# Reading a nanobody interface on bacterial dodecin

The target is a bacterial protein containing a dodecin domain. Its site comprises a helix face, a neighboring stretch of strand and the loop between them. All structures and binding effects here are computed, not measured.

Target sequence: MSTTVASITHISARSDTSFEDAVRGGIERASTTLRNVQGAWVKDQKVEVSDGKITAYQVVLEVTFVLDQ

Starting nanobody: DVQLVESGGGLVQPGGSLRLSCAYSGSISNPLLVDWYRQAPGKERELVAGILSGPPGYADSTNYADSVKGRFTISRDSAKNTVYLQMNSLKPEDTAVYYCNALGFPGGKPGTYWGQGTQVTVSS

The two are predicted to dock like this:
């Protein structure tokens, strides 16, 4: 009857403070839609720079989850 | 259920070293993010170091507060479910209770968890 299917979603998040804050904020914001998570990792990290100073921290998270059946 | 247990604190002379451990157990197995915070008497808790999980087969990403760069190293041993903070060249200013904090997905849902803390005292 059932087939276990894992799906992947990406979350892009941005913080003025740090990569860690971007990760926490991204997960918190998506928390109401994240169910059956099997794993997650930071796929990408970027900074925004202006006048030689970092102005923002961006992350892309890859989250693997099992679809409801 | 989910437990984070810090250990490795103690009394040490200035210039000395300690290695803190944060062992995580229960339904949390590969946290996305583990941070070390510290709180000195009369001060607010501050971020010291963080480790972010990279993709399978890739290195984790680490970050440090300016006050500890070059002296502290955060690392992870996934086989032991433990994150370490190696603290070298310790100064009296490093005296604090150190806490680990982990973000993971126990039971498939996001959750954040704190340890109980371990005391580090650097005195001359």
């Amino acid at each position: 009857m059932s087939t276990t299917v894992a799906s992947i979603t990406h979350i892009s998040a941005r913080s003025d403070t740090s990569f860690e804050d971007a990760v926490r904020g991204g997960i918190e914001r998506a928390s109401t839609t994240l169910r059956n998570v099997q794993g997650a990792w930071v796929k990408d990290q970027k900074v925004e720079v202006s006048d030689g100073k970092i102005t923002a921290y961006q992350v892309v998270l890859e989250v693997t989850f099992v679809l409801d059946q | 259920d989910v437990q984070l247990v810090e250990s490795g604190g103690g009394l040490v002379q200035p210039g000395g070293s300690l290695r803190l451990s944060c062992a995580y157990s229960g339904s949390i197995s590969n946290p996305l993010l583990v941070d070390w915070y510290r709180q000195a008497p009369g001060k607010e808790r501050e971020l010291v170091a963080g480790i972010l999980s990279g993709p399978p087969g890739y290195a984790d990403s680490t970050n440090y507060a300016d006050s500890v760069k070059g002296r502290f190293t955060i690392s992870r041993d996934s086989a032991k479910n433990t994150v370490y903070l190696q603290m070298n060249s310790l100064k009296p200013e490093d005296t604090a209770v150190y806490y680990c904090n982990a973000l993971g997905f126990p039971g498939g849902k996001p959750g954040t968890y704190w340890g109980q803390g371990t005391q580090v005292t650097v005195s001359s």

The target's helix presents F19, E20, V23, R24, I27 and S31, its loop runs from L34 to V37, and its strand from A40 to Q45. Numbering is sequential along each chain, not an antibody scheme. Mutations are always in the binder, and each mutant is compared with the parent sequence, the best design so far.

## CDR2 and the target's strand

Q: In CDR2, G54 grazes target W41 and V42, and P55 rests on W41. Is G54→R + P55→R predicted to be harmful or helpful?

A: Neither, apparently, so the parent sequence stays. R54 still only grazes the strand, while binder L33 loses target V23. R55 rests on W41, its long aliphatic stem perhaps standing in for the proline ring.

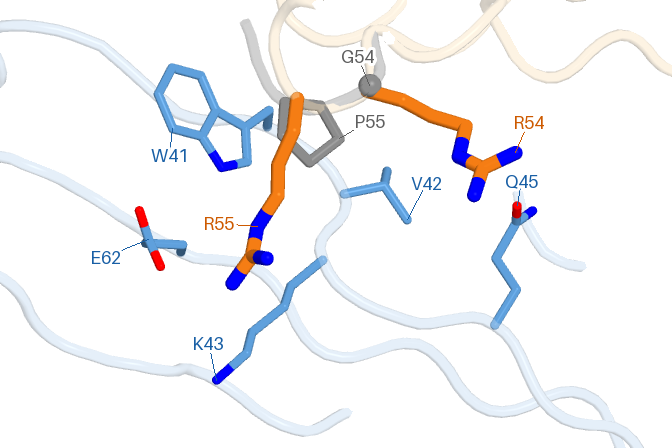
G54→R + P55→R near target W41, V42 and K43, with old side chains gray, new ones orange and target residues blue. In every panel, a dashed line is a polar contact in that particular model; the discussion ignores those that don't recur across predictions.

Q: What consequence does P55→N, replacing that proline on target W41, have for predicted binding?

A: It becomes far weaker, and the mutant is dropped. No reliable pose emerges. Short, polar asparagine probably covers tryptophan less well than proline or arginine.

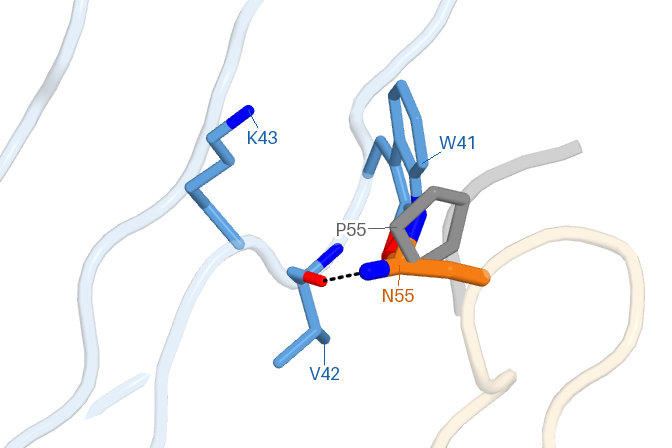
P55→N near target W41, V42 and K43.

Q: L52 lies against target V42, while Y58 has no steady partner. Does L52→F + Y58→E make the modelled association less stable?

A: No, it becomes more stable, and this mutant becomes the parent sequence. F52 keeps V42 and also reaches target F19, E20 and V23; E58 has no consistent contact. The larger ring plausibly fills space between helix and strand, though neither mutation is tested alone.

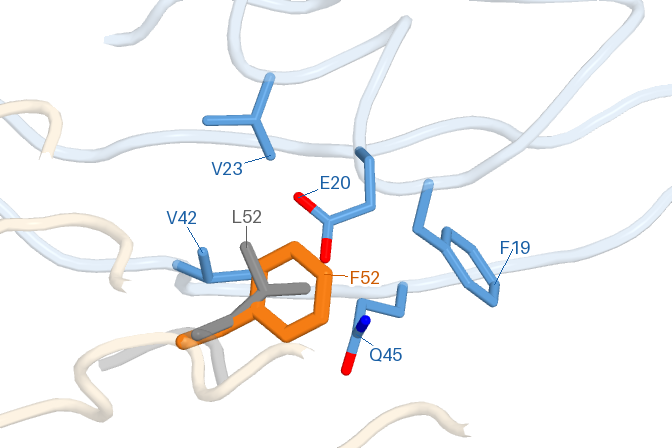
L52→F among target F19, E20, V23 and V42.

## Contacts along the strand, loop and helix

Q: S53 pairs backbone to backbone with target V42, P56 rests on W41, and G108 in CDR3 pairs with target N36 and V37. Is S53→R + P56→F + G108→Q bad news for predicted binding?

A: Yes, it suffers badly, so the parent sequence stands. The complex has no convincing pose. Larger side chains may disturb the close backbone pairing, but no single mutation can be blamed.

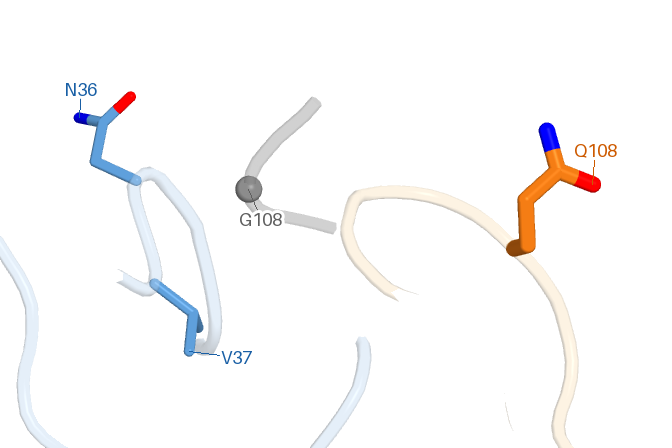
G108→Q, laid onto the parent's pose, beside target N36 and V37.

Q: D35 in CDR1 forms a salt bridge with target R24 but sits near the like-charged E20. P56 touches target W41, and T112 brushes R24. Can D35→K + P56→Y + T112→Q be regarded as beneficial for predicted engagement?

A: No, it is strongly detrimental and is set aside. The binder's placement becomes uncertain. Lysine would trade the salt bridge for repulsion from R24, one possible cause among these changes.

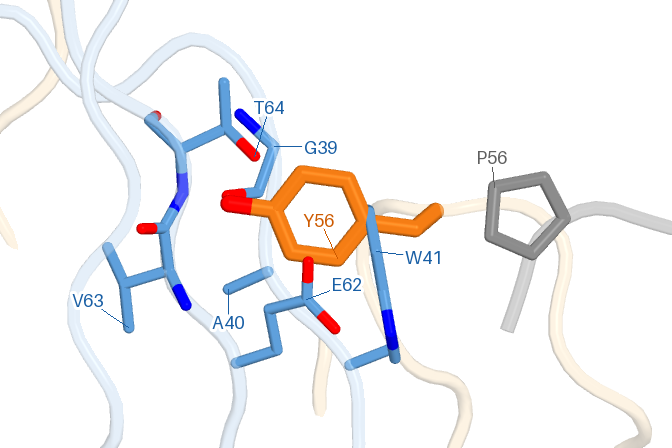
P56→Y, laid onto the parent's pose, near target G39, A40 and W41.

Q: With P55 on target W41 and T112 brushing target R24, could P55→R + T112→S cost the binder some predicted grip?

A: No, the grip stays about as before, and the parent sequence is kept. R55 covers W41, and S112 hydrogen-bonds to R24. Binder G50 and N101 gain backbone hydrogen bonds to target E20 and R24 respectively, and binder D35 packs against E20 without the earlier charge conflict. Why these gains bring no clear benefit is unexplained.

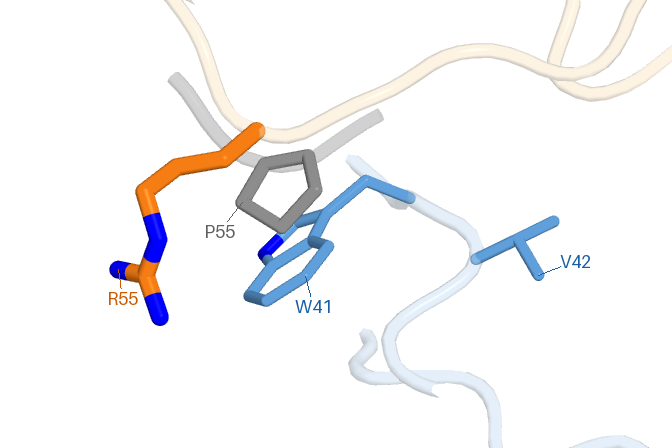
P55→R beside target W41 and V42.

Q: Is P55→F, again changing the residue on target W41, predicted to be harmful or helpful?

A: Very harmful, apparently, and it is discarded. No dependable pose is found. A rigid benzyl group may not fit where compact proline and flexible arginine do, so hydrophobicity alone seems insufficient.

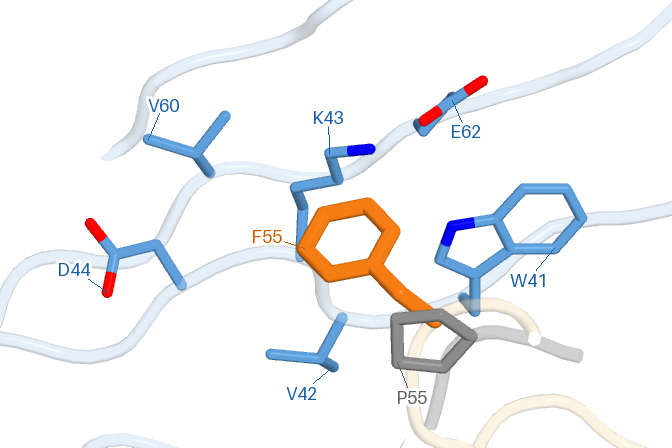
P55→F, laid onto the parent's pose, near target W41, K43 and E62.

Q: G54 skims target W41 and V42, P55 covers W41, and T112 skims target R24. What consequence does G54→R + P55→R + T112→S have for predicted binding?

A: It becomes stronger, and all three mutations enter the parent sequence. R54 now hydrogen-bonds to the backbone of target V42 and K43. R55 stays on W41, S112 bonds to R24, and the gains at binder D35, G50 and N101 return.

Only G54→R separates this mutant from P55→R + T112→S, so arginine helps here, probably through those backbone bonds. They are absent in G54→R + P55→R on the starting design, suggesting that its benefit depends on the surrounding sequence.

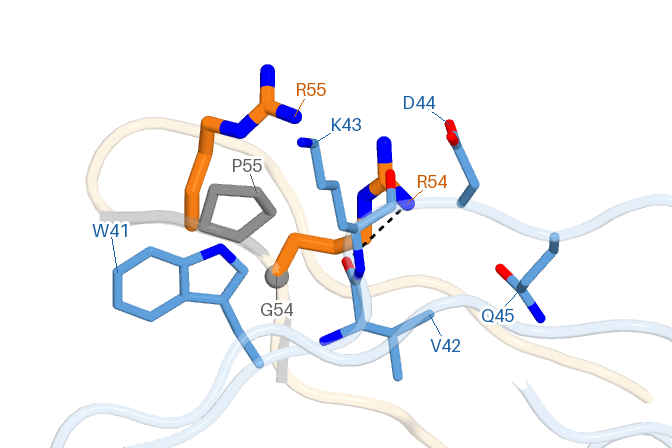
G54→R + P55→R along target W41, V42 and K43.

## The helix face

Q: L33 lies on target E20, V23 and R24, L103 on R24 and I27, and P110 on I27, S31 and L34. Does L33→D + L103→Y + P110→I make the modelled association less stable?

A: Yes, far less, and the mutant is rejected. It has no trustworthy pose. Aspartate would put negative charge beside E20 and nonpolar V23, though the CDR3 mutations could matter as much.

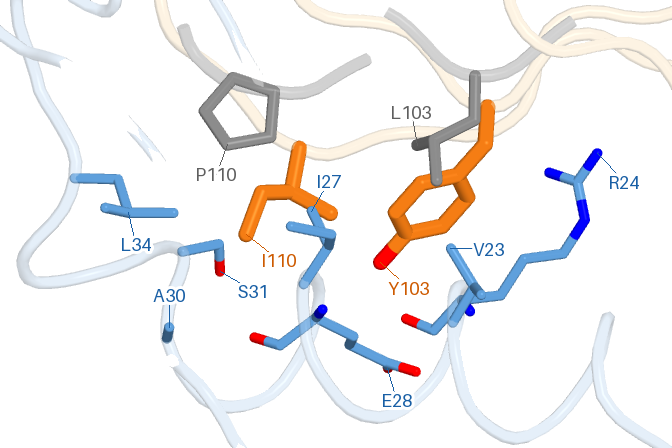
L103→Y + P110→I, laid onto the parent's pose, near target R24, I27, S31 and L34.

Q: A102 barely reaches target R24, while L103 covers R24 and I27. Is A102→S + L103→P bad news for predicted binding?

A: Yes, it falls steeply, leaving the parent sequence in place. The pose is unresolved. Proline could shorten the reach to I27 and distort CDR3, but serine's share is unknown.

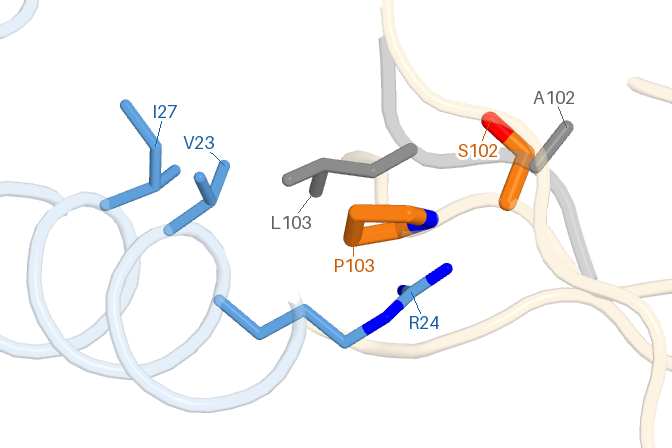
A102→S + L103→P, laid onto the parent's pose, near target V23, R24 and I27.

Q: The backbone of G50 hydrogen-bonds to target E20. Can G50→Q be regarded as beneficial for predicted engagement?

A: No, it is markedly detrimental, and glycine stays. Q50 touches and hydrogen-bonds to E20, binder Y37 also bonds to E20, and binder F105 gains target G39. However, binder D35 and L47 lose their packing on E20, D35's charge conflict returns, and binder L33 loses target V23. The added side chain probably takes the space that E20 needs.

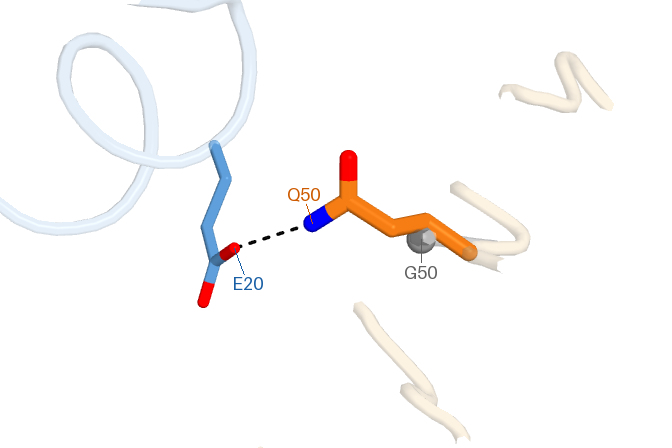
G50→Q beside target E20.

## Between helix and strand, and along their edges

Q: L32 nestles among target V23, I27, A40 and W41, and F52 among F19, E20, V23 and V42. Could L32→K + F52→Y cost the binder some predicted grip?

A: Yes, it loosens greatly, and neither mutation is kept. No firm pose results. Both bring polar groups into largely nonpolar surroundings, where burying them is probably costly.

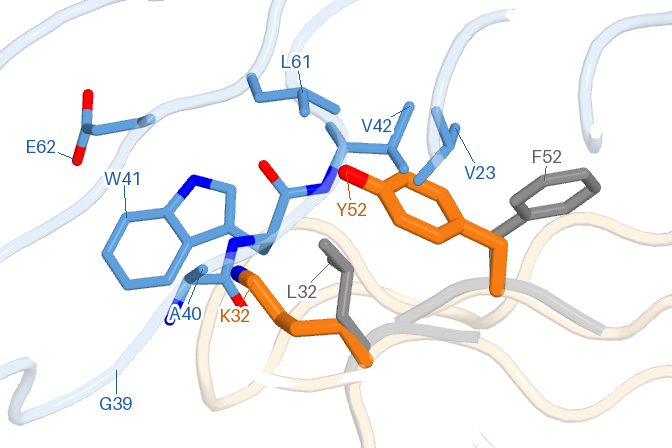
L32→K + F52→Y, laid onto the parent's pose, near target V23, A40, W41 and V42.

Q: S53 pairs with the backbone of target V42, and G108 with that of target N36 and V37. Is S53→N + G108→P predicted to be harmful or helpful?

A: Very harmful, apparently, so the parent sequence holds. N53 keeps its bond, but P108 pairs only with V37, consistent with proline lacking an amide hydrogen. Binder R54 also loses target K43, and binder P110 loses target L34. The loop contact looks weakened, although N53 may contribute too.

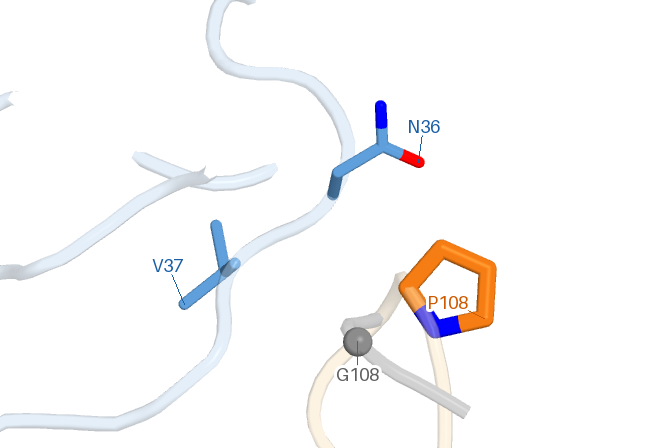
G108→P beside target N36 and V37.

Q: R54 bonds to the backbone of target V42 and K43, and G108 to that of N36 and V37. What consequence does R54→F + G108→F have for predicted binding?

A: It becomes much weaker, and the mutant is abandoned. Its pose is unreliable. Phenylalanine lacks arginine's hydrogen-bond donors and glycine's backbone freedom; either loss might matter.

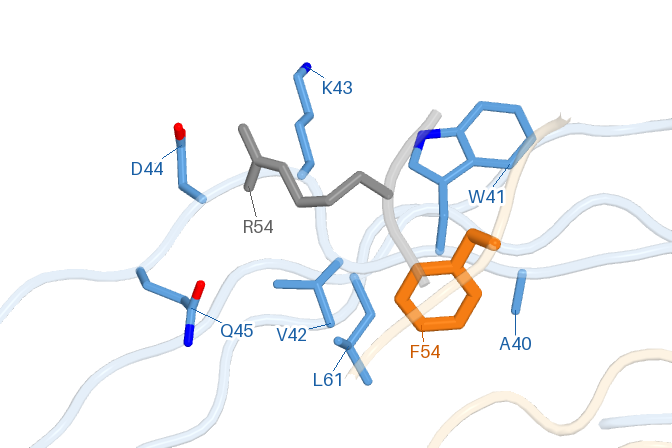
R54→F, laid onto the parent's pose, near target W41, V42 and K43.

Q: L32 sits among target V23, I27, A40 and W41, while G108 pairs with the target's loop. Does L32→V + G108→M make the modelled association less stable?

A: Yes, considerably, and the parent sequence remains. No clear placement emerges. Valine may underfill the groove, but every mutant replacing G108 fares poorly, so methionine is also suspect.

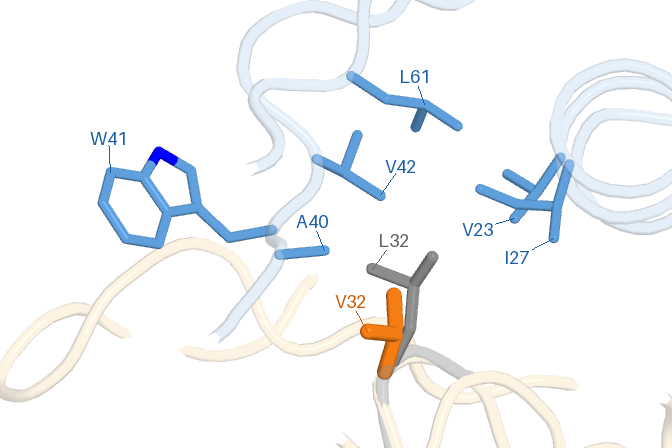
L32→V, laid onto the parent's pose, near target V23, I27, A40 and W41.

Q: L32 occupies that same groove, while G50 and S53 bond through their backbones to target E20 and V42 respectively. Is L32→M + G50→K + S53→L bad news for predicted binding?

A: Yes, it drops sharply, and none is retained. The pose is uncertain. Despite its complementary charge, lysine may crowd E20 as glutamine seems to, though its effect is not isolated.

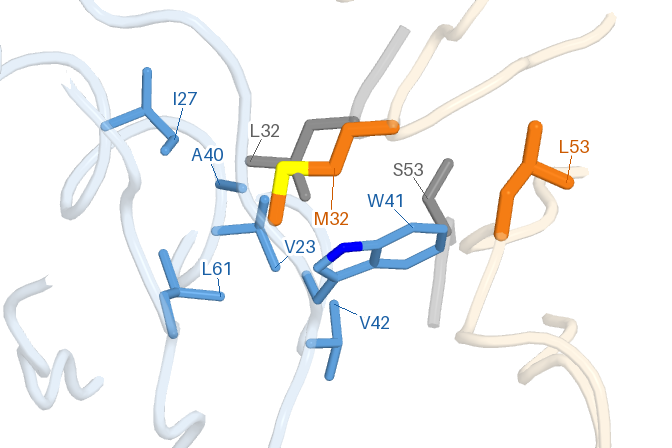
L32→M + S53→L near target V23, I27, W41 and V42.

## CDR3 and CDR2 against the helix

Q: N101 lies against target R24 and hydrogen-bonds to it, partly through the backbone. Can N101→R be regarded as beneficial for predicted engagement?

A: Yes, it is beneficial, and R101 joins the parent sequence. It still packs against R24, but loses the hydrogen bonds and brings like charges together. Arginines can stack, yet these contacts do not explain the gain.

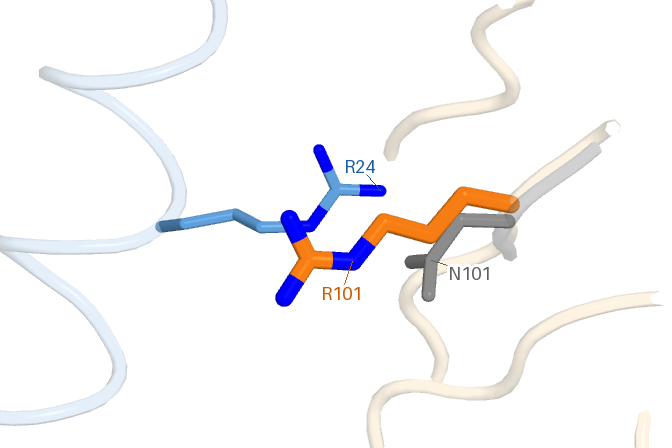
N101→R beside target R24.

Q: G50 bonds to target E20, R101 lies against target R24, and L103 covers R24 and I27. Could G50→E + R101→D + L103→W cost the binder some predicted grip?

A: Yes, it loosens severely, so the parent sequence is unchanged. No credible pose appears. Aspartate might attract R24, but glutamate could crowd and repel E20, and tryptophan may be too large.

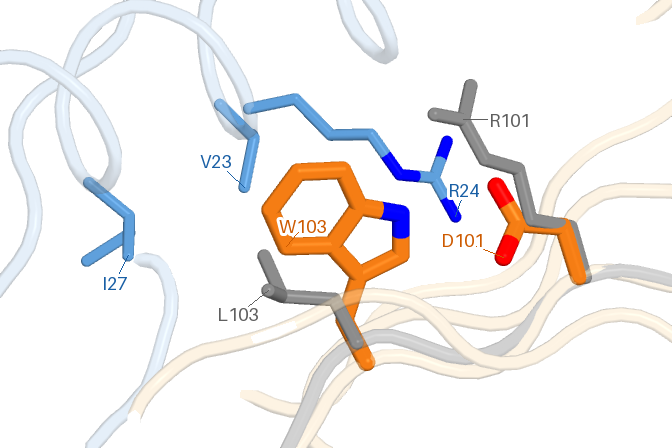
R101→D + L103→W, laid onto the parent's pose, near target V23, R24 and I27.

Q: F52 touches target F19, E20, V23 and V42; K109 grazes target L34 and R35; P110 rests on target I27, S31 and L34. Is F52→I + K109→I + P110→S predicted to be harmful or helpful?

A: Very harmful, apparently, and it is not adopted. I52 keeps the same partners, I109 has no steady contact, and S110 only skims I27 and S31. Binder R54 trades its bond to target V42 for one to Q45, and binder R55 gains target K43. Lost packing at 110 is a plausible cause, though not an isolated one.

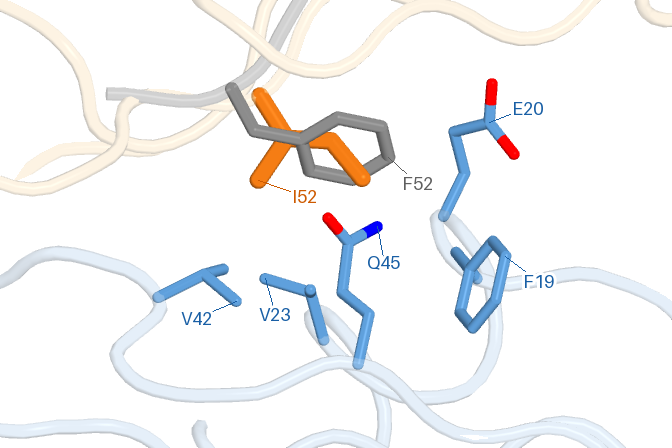
F52→I among target F19, E20, V23 and V42.

## What this target wants

The best design carries L52→F + G54→R + P55→R + Y58→E + N101→R + T112→S. It is predicted to bind far better than the start, with a confidently modelled interface.

Final sequence: DVQLVESGGGLVQPGGSLRLSCAYSGSISNPLLVDWYRQAPGKERELVAGIFSRRPGEADSTNYADSVKGRFTISRDSAKNTVYLQMNSLKPEDTAVYYCRALGFPGGKPGSYWGQGTQVTVSS

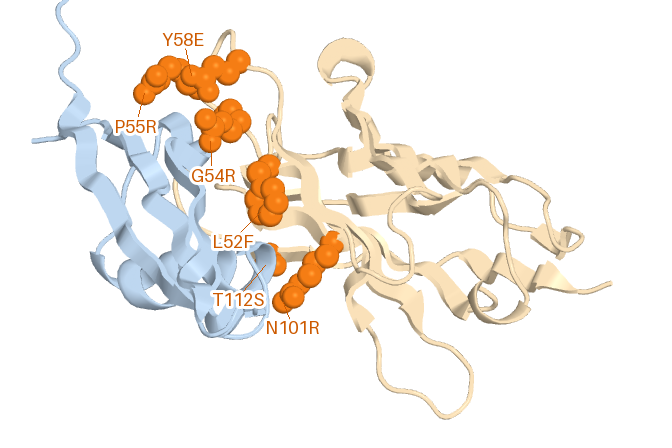
The whole final complex, with the target pale blue, the binder pale orange and side chains that differ from the start as orange spheres.

The predictions favor a nonpolar center: binder L32, L33, F52, L103, F105 and P110 cover the target's helix and adjoining groove. At the edges, they favor backbone pairing by binder S53 and G108, with R54 bonding to the target's strand and arginine or proline at 55 on target W41.

Target E20 appears to need room, supplied by binder G50, with binder L47 packing against it and N63 offering a hydrogen bond. Target R24 takes a salt bridge from binder D35, hydrogen bonds from binder Y37 and S112, and packing from binder R101, which is favored over asparagine despite its charge.

The clearest things to avoid are asparagine or phenylalanine at 55 and glutamine at 50, each tested alone. Evidence from combined mutations also argues, less firmly, against charged or polar groups in the nonpolar center, reversing the charge of binder D35, and replacing binder P56 or G108.